The target is the NADH:ubiquinone oxidoreductase intermediate-associated protein 30 domain-containing protein from Pseudomonas: MDSKLSFSATLSLPDMNIHLLETLHGKPALATLTSFSGGFFSGRPQTVDHSNLLGMHAKAEGGVIQPLMLHFRHTAGGYTLSIKNTGEHHNKFIGKSWFDAIGVKDSGKPTSFKLVDQKNRVITLENIKAKHSPLSLMTENKKYIGGLRMRGSPYRYLAETEAHSKLTFVLSII

The starting design is a helical minibinder of 69 residues: DELVEKMTDKQIAIFVIILDRILQQGNKEKRAIAKYYLNAVYDRVKDTNPYIAKDLKEIMREYFGEELN

The predicted pose of the binder on its target:
């Protein structure tokens, strides 16, 4: 591990807040899914709690909130991400959760992420010259983090996506 | 088609979620393949699982502007 490459930063989008869905909406993020999800096998609608998944919410609708603050720890596999915001999830890891959605990971090995610049090069803190840098996140599966909608849910999730659907985040070093 | 007819309802529900995901994020070729399987799955479930059938109708309407019957 190379601690000199580790850093803390916020992750944002120009017109969207990024945070846990519960924080974005100010209440538990309950979704009623009309197809199989969450381990249920009946095919009947099921209500699931997605409060601890990362999502997006338009600033025009949700107003200004405290940004999601993350610690990026450099490891051999890339960066692990943990929540730096104070509160219930402080120091919890961010990783792939149910059905490729990204959120608080309660157990298991932390997900590794690679920072990818606009020229599709894998970078580290050494390559970040500005306080605010556009970049994408790539997972171990060579897939990128982008938006996801789930049939029957009102929320917009962050999840593994194909490269053409990736989001370009603004990373702001703290 | 024959593989779809052998799938359990649980497998079908998971498959529909995967197809919906491909339609959101896939290129033109992947979306065409997903459309083919949506039709196959609909034929499999239209008389047996109204919740999955409803989801398939919504997906087909949303991405292709078509009505499944």
């Amino acid at each position: 591990m190379d601690s000199k490459l580790s850093f803390s930063a916020t992750l944002s989008l120009p017109d969207m807040n990024i945070h846990l869905l519960e924080t974005l909406h100010g209440k538990p993020a309950l979704a009623t899914l009309t197809s199989f999800s969450g381990g249920f096998f009946s095919g009947r609608p099921q209500t699931v709690d997605h409060s601890n998944l990362l999502g997006m919410h338009a600033k025009a609708e949700g107003g200004v909130i405290q940004p999601l603050m993350l610690h990026f720890r450099h490891t051999a596999g890339g960066y692990t991400l943990s929540i730096k915001n104070t509160g219930e999830h402080h120091n919890k890891f961010i990783g792939k959760s149910w059905f490729d959605a990204i959120g608080v990971k309660d157990s298991g090995k932390p997900t590794s992420f690679k920072l990818v610049d606009q020229k599709n090069r894998v970078i580290t803190l050494e390559n970040i010259k500005a306080k605010h840098s556009p970049l994408s996140l790539m997972t171990e599966n060579k897939k990128y983090i982008g938006g996801l909608r789930m049939r029957g849910s009102p929320y917009r999730y962050l999840a593994e996506t194909e490269a053409h659907s990736k989001l370009t985040f603004v990373l702001s070093i703290i | 088609d024959e593989l779809v007819e052998k799938m359990t309802d649980k497998q079908i529900a998971i498959f529909v979620i995967i197809l919906d995901r491909i339609l959101q994020q896939g290129n033109k070729e992947k979306r065409a393949i997903a459309k083919y399987y949506l039709n196959a799955v609909y034929d499999r479930v239209k008389d047996t699982n109204p919740y999955i059938a409803k989801d398939l109708k919504e997906i087909m309407r949303e991405y292709f502007g078509e009505e499944l019957n």

The site on the target is mostly loops, with Trp98, Asp100, Leu148, Glu160 and Thr161 supplied by strands. The loops mix nonpolar residues, such as Phe41, Phe99 and Met150, with charged ones, such as Arg44, Arg149, Arg151 and Glu162. Every structure and outcome here is computed, and none comes from measurement. Each trial mutates the best design so far, called the incumbent.

What happens with N27D, in the loop after the binder's first helix?

The mutation is predicted to stabilize the complex. The starting design cannot be placed reliably on the target, whereas this variant can, with its Asp27 just grazing target His164. Exchanging an amide for a carboxylate may suit a histidine neighbour, but so faint a contact hardly explains the gain. The variant becomes the incumbent.

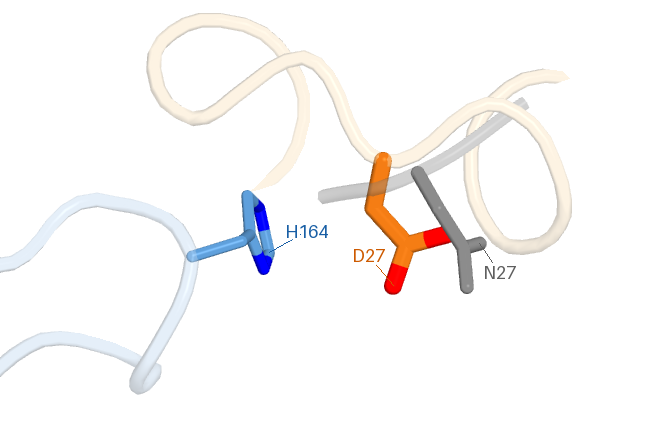
N27D beside target His164, with the old side chain in gray, the new one in orange and the target in blue. In every panel, a dashed line is a polar contact in that particular model; only those that persist from model to model count as bonds in the text.

How does I14V/R21G/Q25M, all in helix 1, fare?

Predicted affinity is far lower, and the incumbent stays. Binder Ile14 has no steady partner, but Arg21 forms a salt bridge with target Asp100, rests on Leu148 and hydrogen-bonds to the Glu160 backbone. Binder Gln25 makes backbone hydrogen bonds with target His164 and Ser165. The variant has no dependable binding mode. Glycine removes the arginine side chain and tends to weaken helices, making it a likely, though unproven, cause.

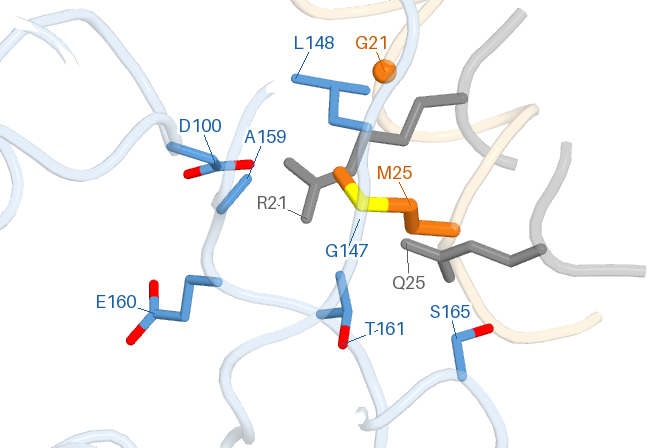
R21G/Q25M among target residues including Asp100, Leu148, Glu160 and Ser165.

What does A13F/D20E do in the same helix?

It is predicted to destabilize the complex and is dropped. In the incumbent, Ala13 lightly brushes target Ser35, and Asp20 forms a salt bridge with target Arg151. The variant's placement is uncertain. A phenyl ring could crowd the interface, or the longer acid could fit less well, but the effects cannot be separated.

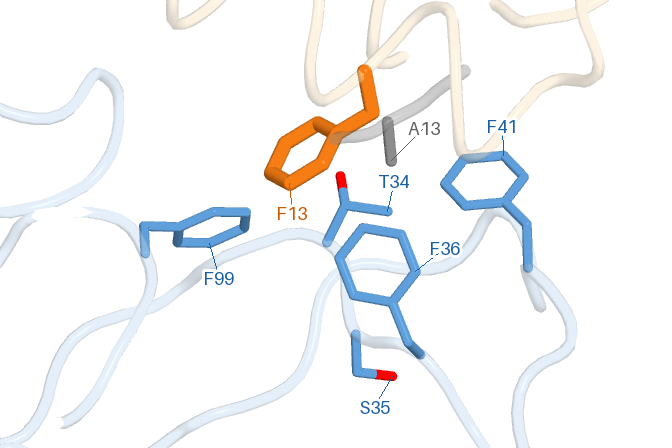
A13F with target Thr34, Ser35, Phe36, Phe41 and Phe99.

And R21E/Q24M, toward the end of helix 1?

This pair is predicted to destabilize the complex greatly, so neither mutation is kept. No clear arrangement emerges, but the old contacts suggest why. Binder Glu21 would put a negative charge beside target Asp100, where a positive one sits now. Binder Gln24 lies against target Arg149 and hydrogen-bonds to its backbone, a bond that a methionine side chain is poorly equipped to replace.

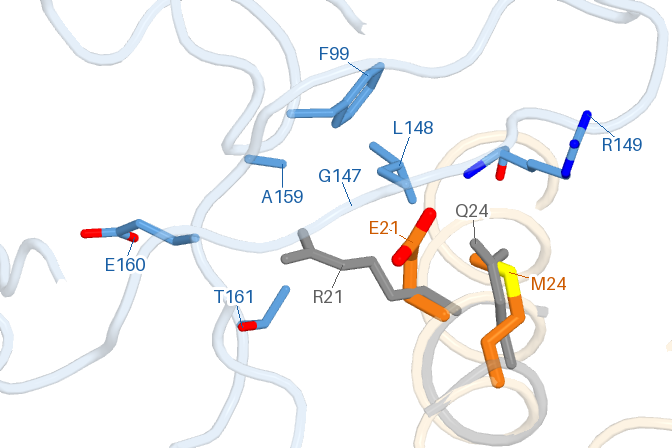
R21E/Q24M laid onto the incumbent's pose, near target Leu148, Arg149 and Glu160.

What comes of R21K/Y63E, spanning helices 1 and 3?

Predicted affinity is lower, and the incumbent holds. Lysine retains the positive charge that binder Arg21 offers target Asp100, while glutamate replaces a tyrosine that only skims target Arg151. With no trustworthy placement for the variant, the contacts do not reveal which mutation is responsible.

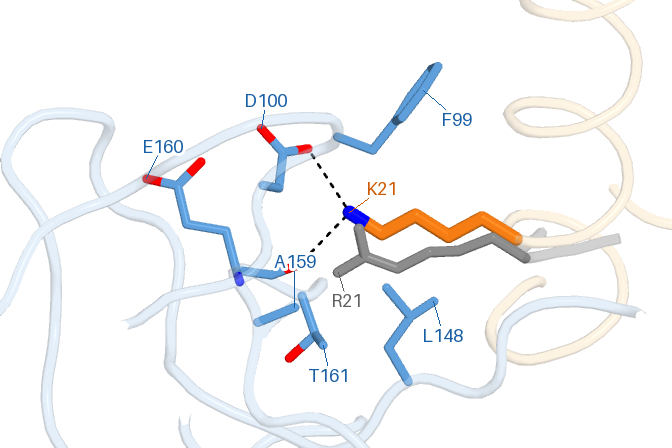
R21K with target residues including Phe99, Asp100, Leu148 and Glu160.

How does the complex respond to D9L/I59Q?

The mutations are predicted to destabilize it and are set aside. Binder Asp9, in helix 1, makes glancing contact with target Phe41, and binder Ile59, in helix 3, presses against target Arg151. Leucine might seem a natural partner for phenylalanine, yet the variant does not dock convincingly. Losing either the acid at 9 or the nonpolar packing at 59 could account for that.

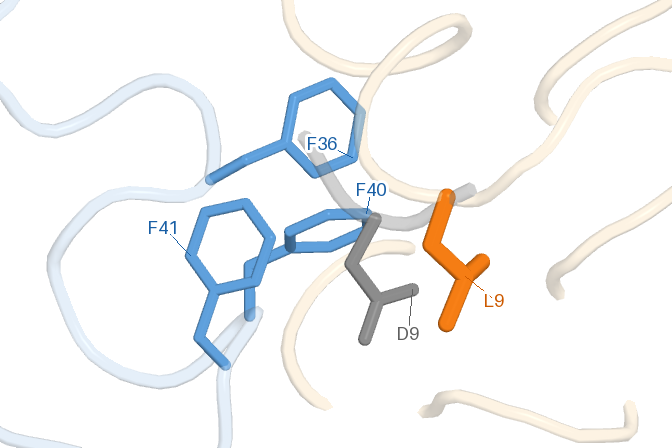
D9L beside target Phe36, Phe40 and Phe41.

What does I59T do by itself?

It gives a much lower predicted affinity and is discarded. Threonine is branched like isoleucine but smaller and polar, and with it the binder has no well-defined position on the target. Binder Ile59 probably supplies a hydrophobic surface for the long side chain of target Arg151, and it may also support the binder's own fold.

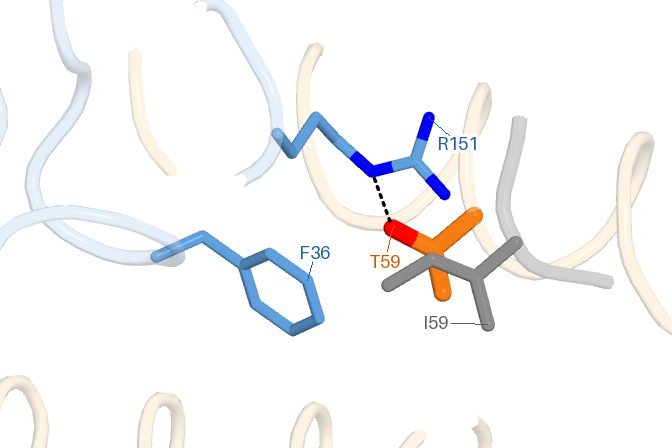
I59T with target Phe36 and Arg151.

What if D20K reverses a charge in helix 1?

The reversal is predicted to destabilize the complex severely, leaving the incumbent in place. Binder Asp20 pairs with target Arg151, whereas lysine would bring positive charges together, and the variant finds no reliable fit. Since this mutation comes alone, it supports the inference that the salt bridge matters.

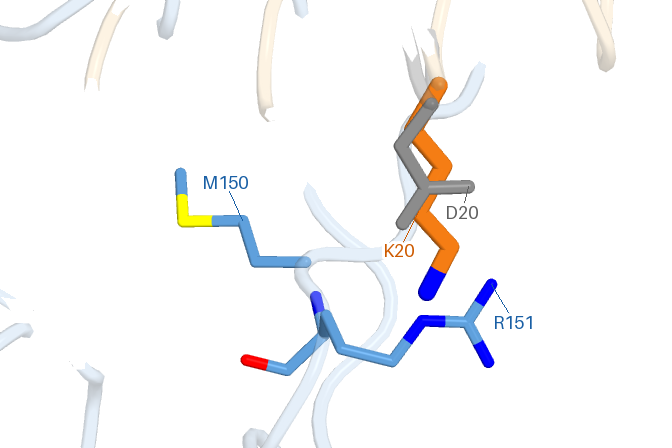
D20K superimposed on the incumbent's pose, beside target Met150 and Arg151.

Where does I59Y/Y63E, in helix 3, lead?

It leads to lower predicted affinity and is not carried forward. Both original binder residues meet target Arg151, Ile59 closely and Tyr63 marginally, and the variant's contacts cannot be assigned. Together with the glutamine and threonine results, this suggests that position 59 prefers an aliphatic side chain. However, Y63E also appears in an earlier losing pair and could share the blame.

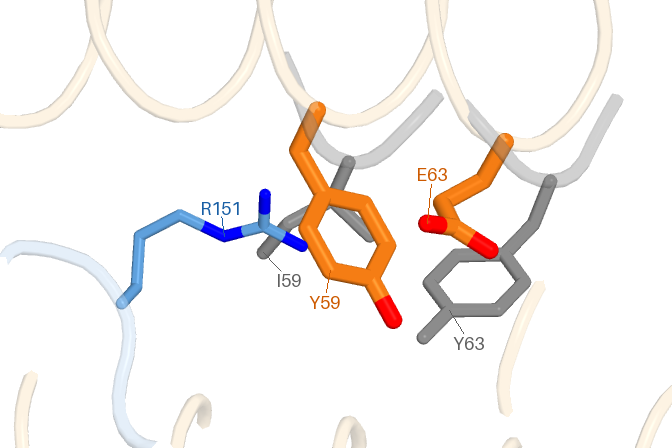
I59Y/Y63E laid onto the incumbent's pose, next to target Arg151.

What is the effect of D20E/D27N/K30L/Y51K?

Predicted affinity is far lower, and the set is rejected. It lengthens the acid facing target Arg151, undoes N27D and replaces binder Lys30, a helix 2 residue without steady target contact. It also removes the helix 3 ring, Tyr51, that lies against target Arg44 and Pro45. Lysine there might be repelled by the arginine, but the variant's orientation is unresolved and no single cause stands out.

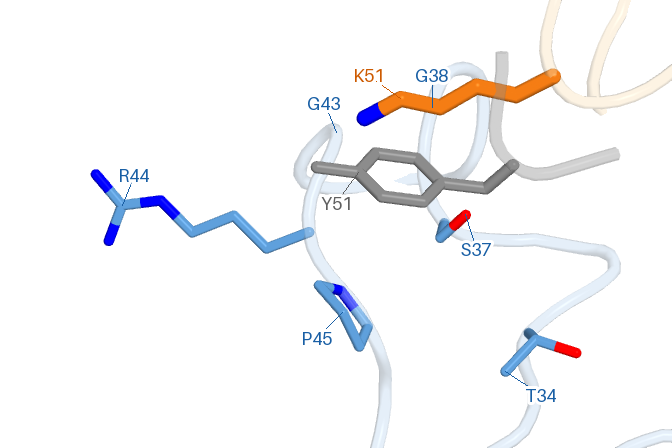
Y51K near target residues including Gly43, Arg44 and Pro45.

How does D20E/Y51K/D55E compare with the incumbent?

It is predicted to destabilize the complex and is also dropped. Besides repeating the mutations at 20 and 51, it extends binder Asp55, in helix 3, which hydrogen-bonds to target Thr34 and leans on Arg151. An extra methylene could misalign that bond, although the variant is too uncertainly placed to tell.

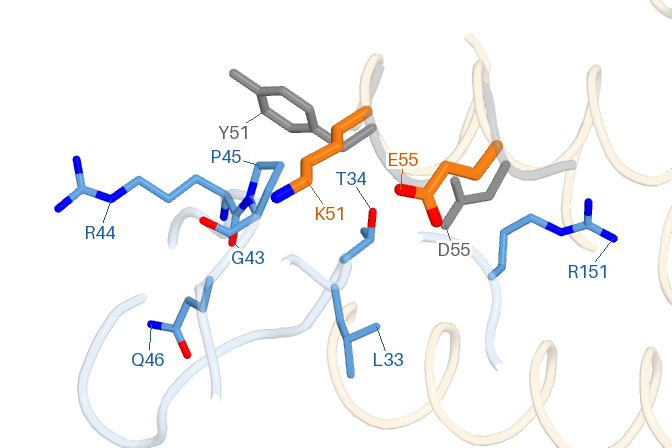
Y51K/D55E overlaid on the incumbent's pose, near target Thr34, Arg44, Pro45 and Arg151.

What happens with D9E/K10E/R21K, along helix 1?

Predicted affinity is far higher, and this variant becomes the incumbent. Binder Glu9 settles against target Phe41, which aspartate only grazed, and binder Glu10 reaches target Phe36 and Phe41, where lysine had no steady contact. Binder Lys21 preserves the arginine's interactions with target Asp100, Leu148 and Glu160 and adds packing against Phe99.

Unchanged binder residues gain packing too: Ile17 with target Met150, Ile18 with target Phe99 and Asp20 with target Arg151. The whole helix seems to sit more snugly. Because R21K loses when paired with Y63E and is never tried alone, credit belongs to the combination.

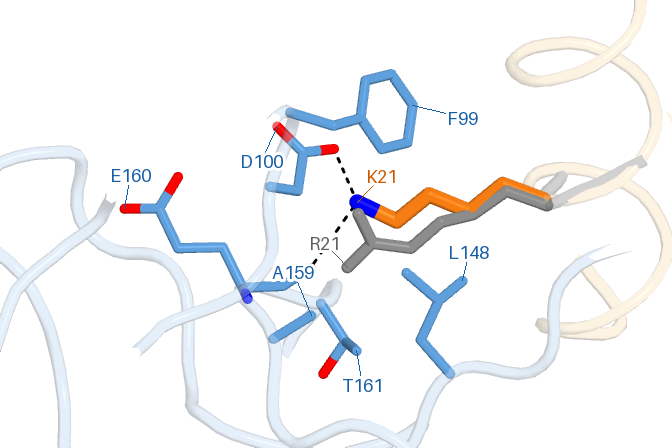
R21K amid target residues including Phe99, Asp100, Leu148 and Glu160.

What does A13V/E62Q do to this incumbent?

The pair is predicted to destabilize the complex sharply and is not retained. Binder Ala13 now nestles against target Phe41, and binder Glu62, in helix 3, forms a salt bridge with target Arg151. Valine adds bulk and favors helices less, while glutamine removes the charge. Either could explain why the variant lacks a settled binding mode.

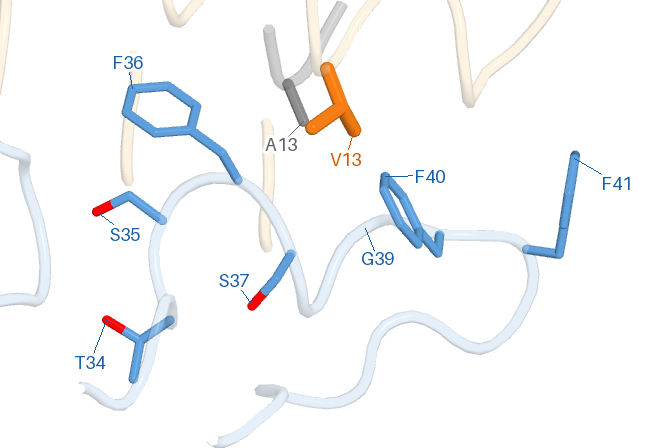
A13V beside target residues including Thr34, Ser35, Phe36 and Phe41.

How about I17M/Q25E, both in helix 1?

These mutations are predicted to stabilize the complex, and both join the incumbent. Binder Met17 keeps the isoleucine's contacts with target Ser35, Phe99 and Met150 and also reaches Trp98, plausibly because it is longer and more flexible. Binder Glu25 retains the backbone hydrogen bond with target His164 but gives up Ser165, instead lying against Thr161 and Glu162 and bonding to the latter's backbone. That brings like charges close together, a cost the pair of mutations apparently outweighs.

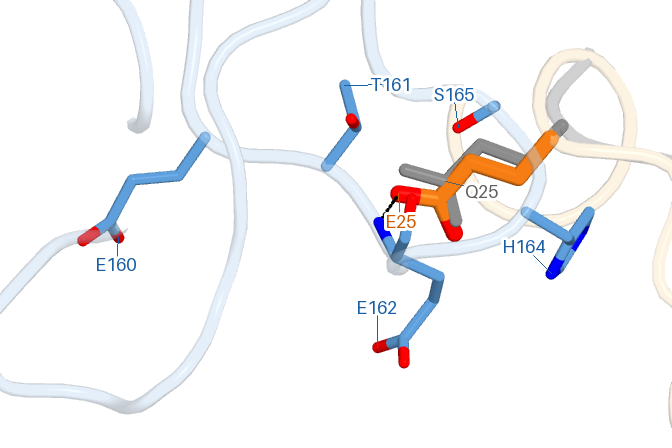
Q25E with target Glu160, Thr161, Glu162, His164 and Ser165.

What follows from D1M/I14M/E29S/V41A?

Predicted affinity is higher, making this the incumbent. Binder position 1, at the chain's start, and positions 29 and 41, in helix 2, have no steady target contact before or after. In helix 1, Ile14 touches target Phe36, whereas Met14 lies against target Trp98 and Phe99. Meanwhile, binder Glu10 loses its packing with target Phe36, as does binder Ala13 with target Phe41. Methionine's fit against aromatic rings may explain the gain, though the other mutations could contribute indirectly.

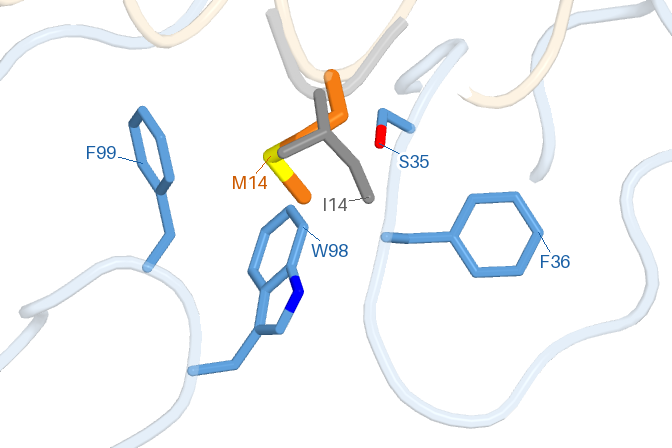
I14M with target Ser35, Phe36, Trp98 and Phe99.

How does Q24M/G26I/N49H/E62Q turn out?

It is predicted to destabilize the complex greatly, and the incumbent stands. Binder Gln24 and the loop residue Asn49 hydrogen-bond to the target backbone at Arg149 and Gly43, respectively, and binder Glu62 pairs with target Arg151. The mutations put these polar links at risk and may stiffen the binder loop where Gly26 brushes target His164. The variant cannot be positioned with confidence. Q24M and E62Q both recur from earlier losses, but neither is isolated.

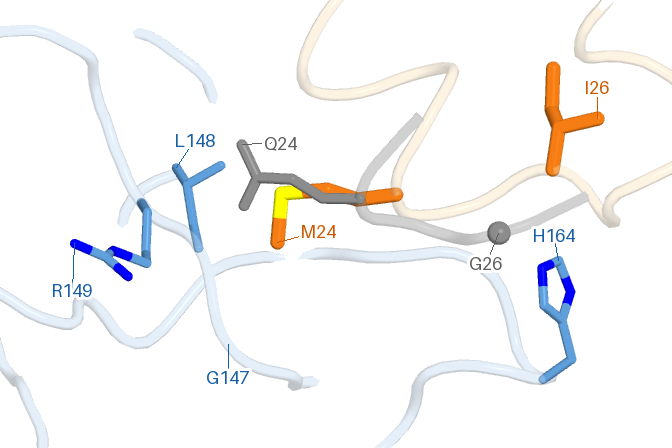
Q24M/G26I laid onto the incumbent's pose, near target Gly147, Leu148, Arg149 and His164.

What is the result of D20E/N49D/D55L?

Predicted affinity is much lower, so the mutations are dropped. Binder Glu20 keeps the packing and salt bridge with target Arg151, showing that the longer acid can make those contacts. Binder Asp49, however, loses the hydrogen bond to target Gly43 and merely skims it and Phe41. Binder Leu55 still rests on target Arg151 but cannot hydrogen-bond to Thr34.

Elsewhere, binder Tyr51 gains contact with target Gly43, while binder Met14 and Glu25 lose packing with target Trp98 and Glu162, respectively. The missing hydrogen bonds are a plausible cause, perhaps through a shift in how the binder sits.

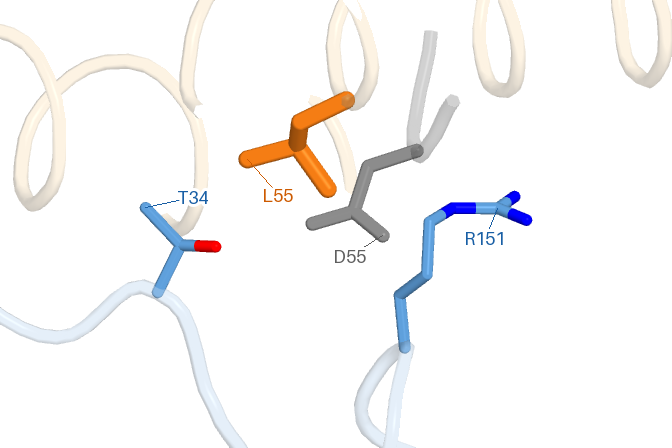
D55L with target Thr34 and Arg151.

Which design is best overall?

It is the one carrying D1M/D9E/K10E/I14M/I17M/R21K/Q25E/N27D/E29S/V41A, with a confidently modelled interface and a far higher predicted affinity than the start.

Its sequence is: MELVEKMTEEQIAMFVMILDKILQEGDKSKRAIAKYYLNAAYDRVKDTNPYIAKDLKEIMREYFGEELN

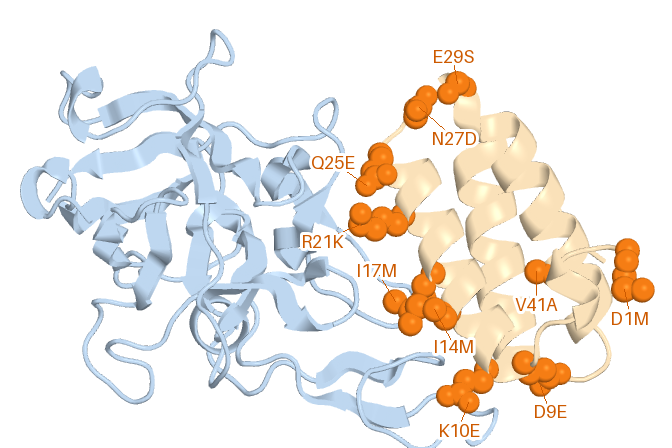
The whole final complex, with the target in pale blue, the binder in pale orange and side chains that differ from the start as orange spheres.

What does this target want from a binder?

The predictions favor an interface carried by binder helices 1 and 3, surrounding target Arg151 with acids and nonpolar packing. Binder Asp20 and Glu62 supply salt bridges, while Asp55 and Ile59 lie against the arginine. The clearest things to avoid, each tested alone, are a positive charge at 20 and a small polar residue at 59. The only gain traced to a single mutation is aspartate at 27, beside target His164.

Along helix 1, the favored design sets Met14, Met17 and Ile18 against the target's aromatic Trp98 and Phe99 patch, and Glu9 and Glu10 against target Phe41. It keeps a small residue at 13, a positive one at 21 for target Asp100, and glutamate at 25 beside target Thr161. It also retains hydrogen-bonding side chains at 24, 49 and 55, and an aromatic ring at 51 against target Arg44 and Pro45. Predicted affinity is lower in variants that enlarge 13, remove the charge at 21 or 62, put lysine at 51 or replace those hydrogen-bonding residues, though these lessons come from combined mutations and are less certain.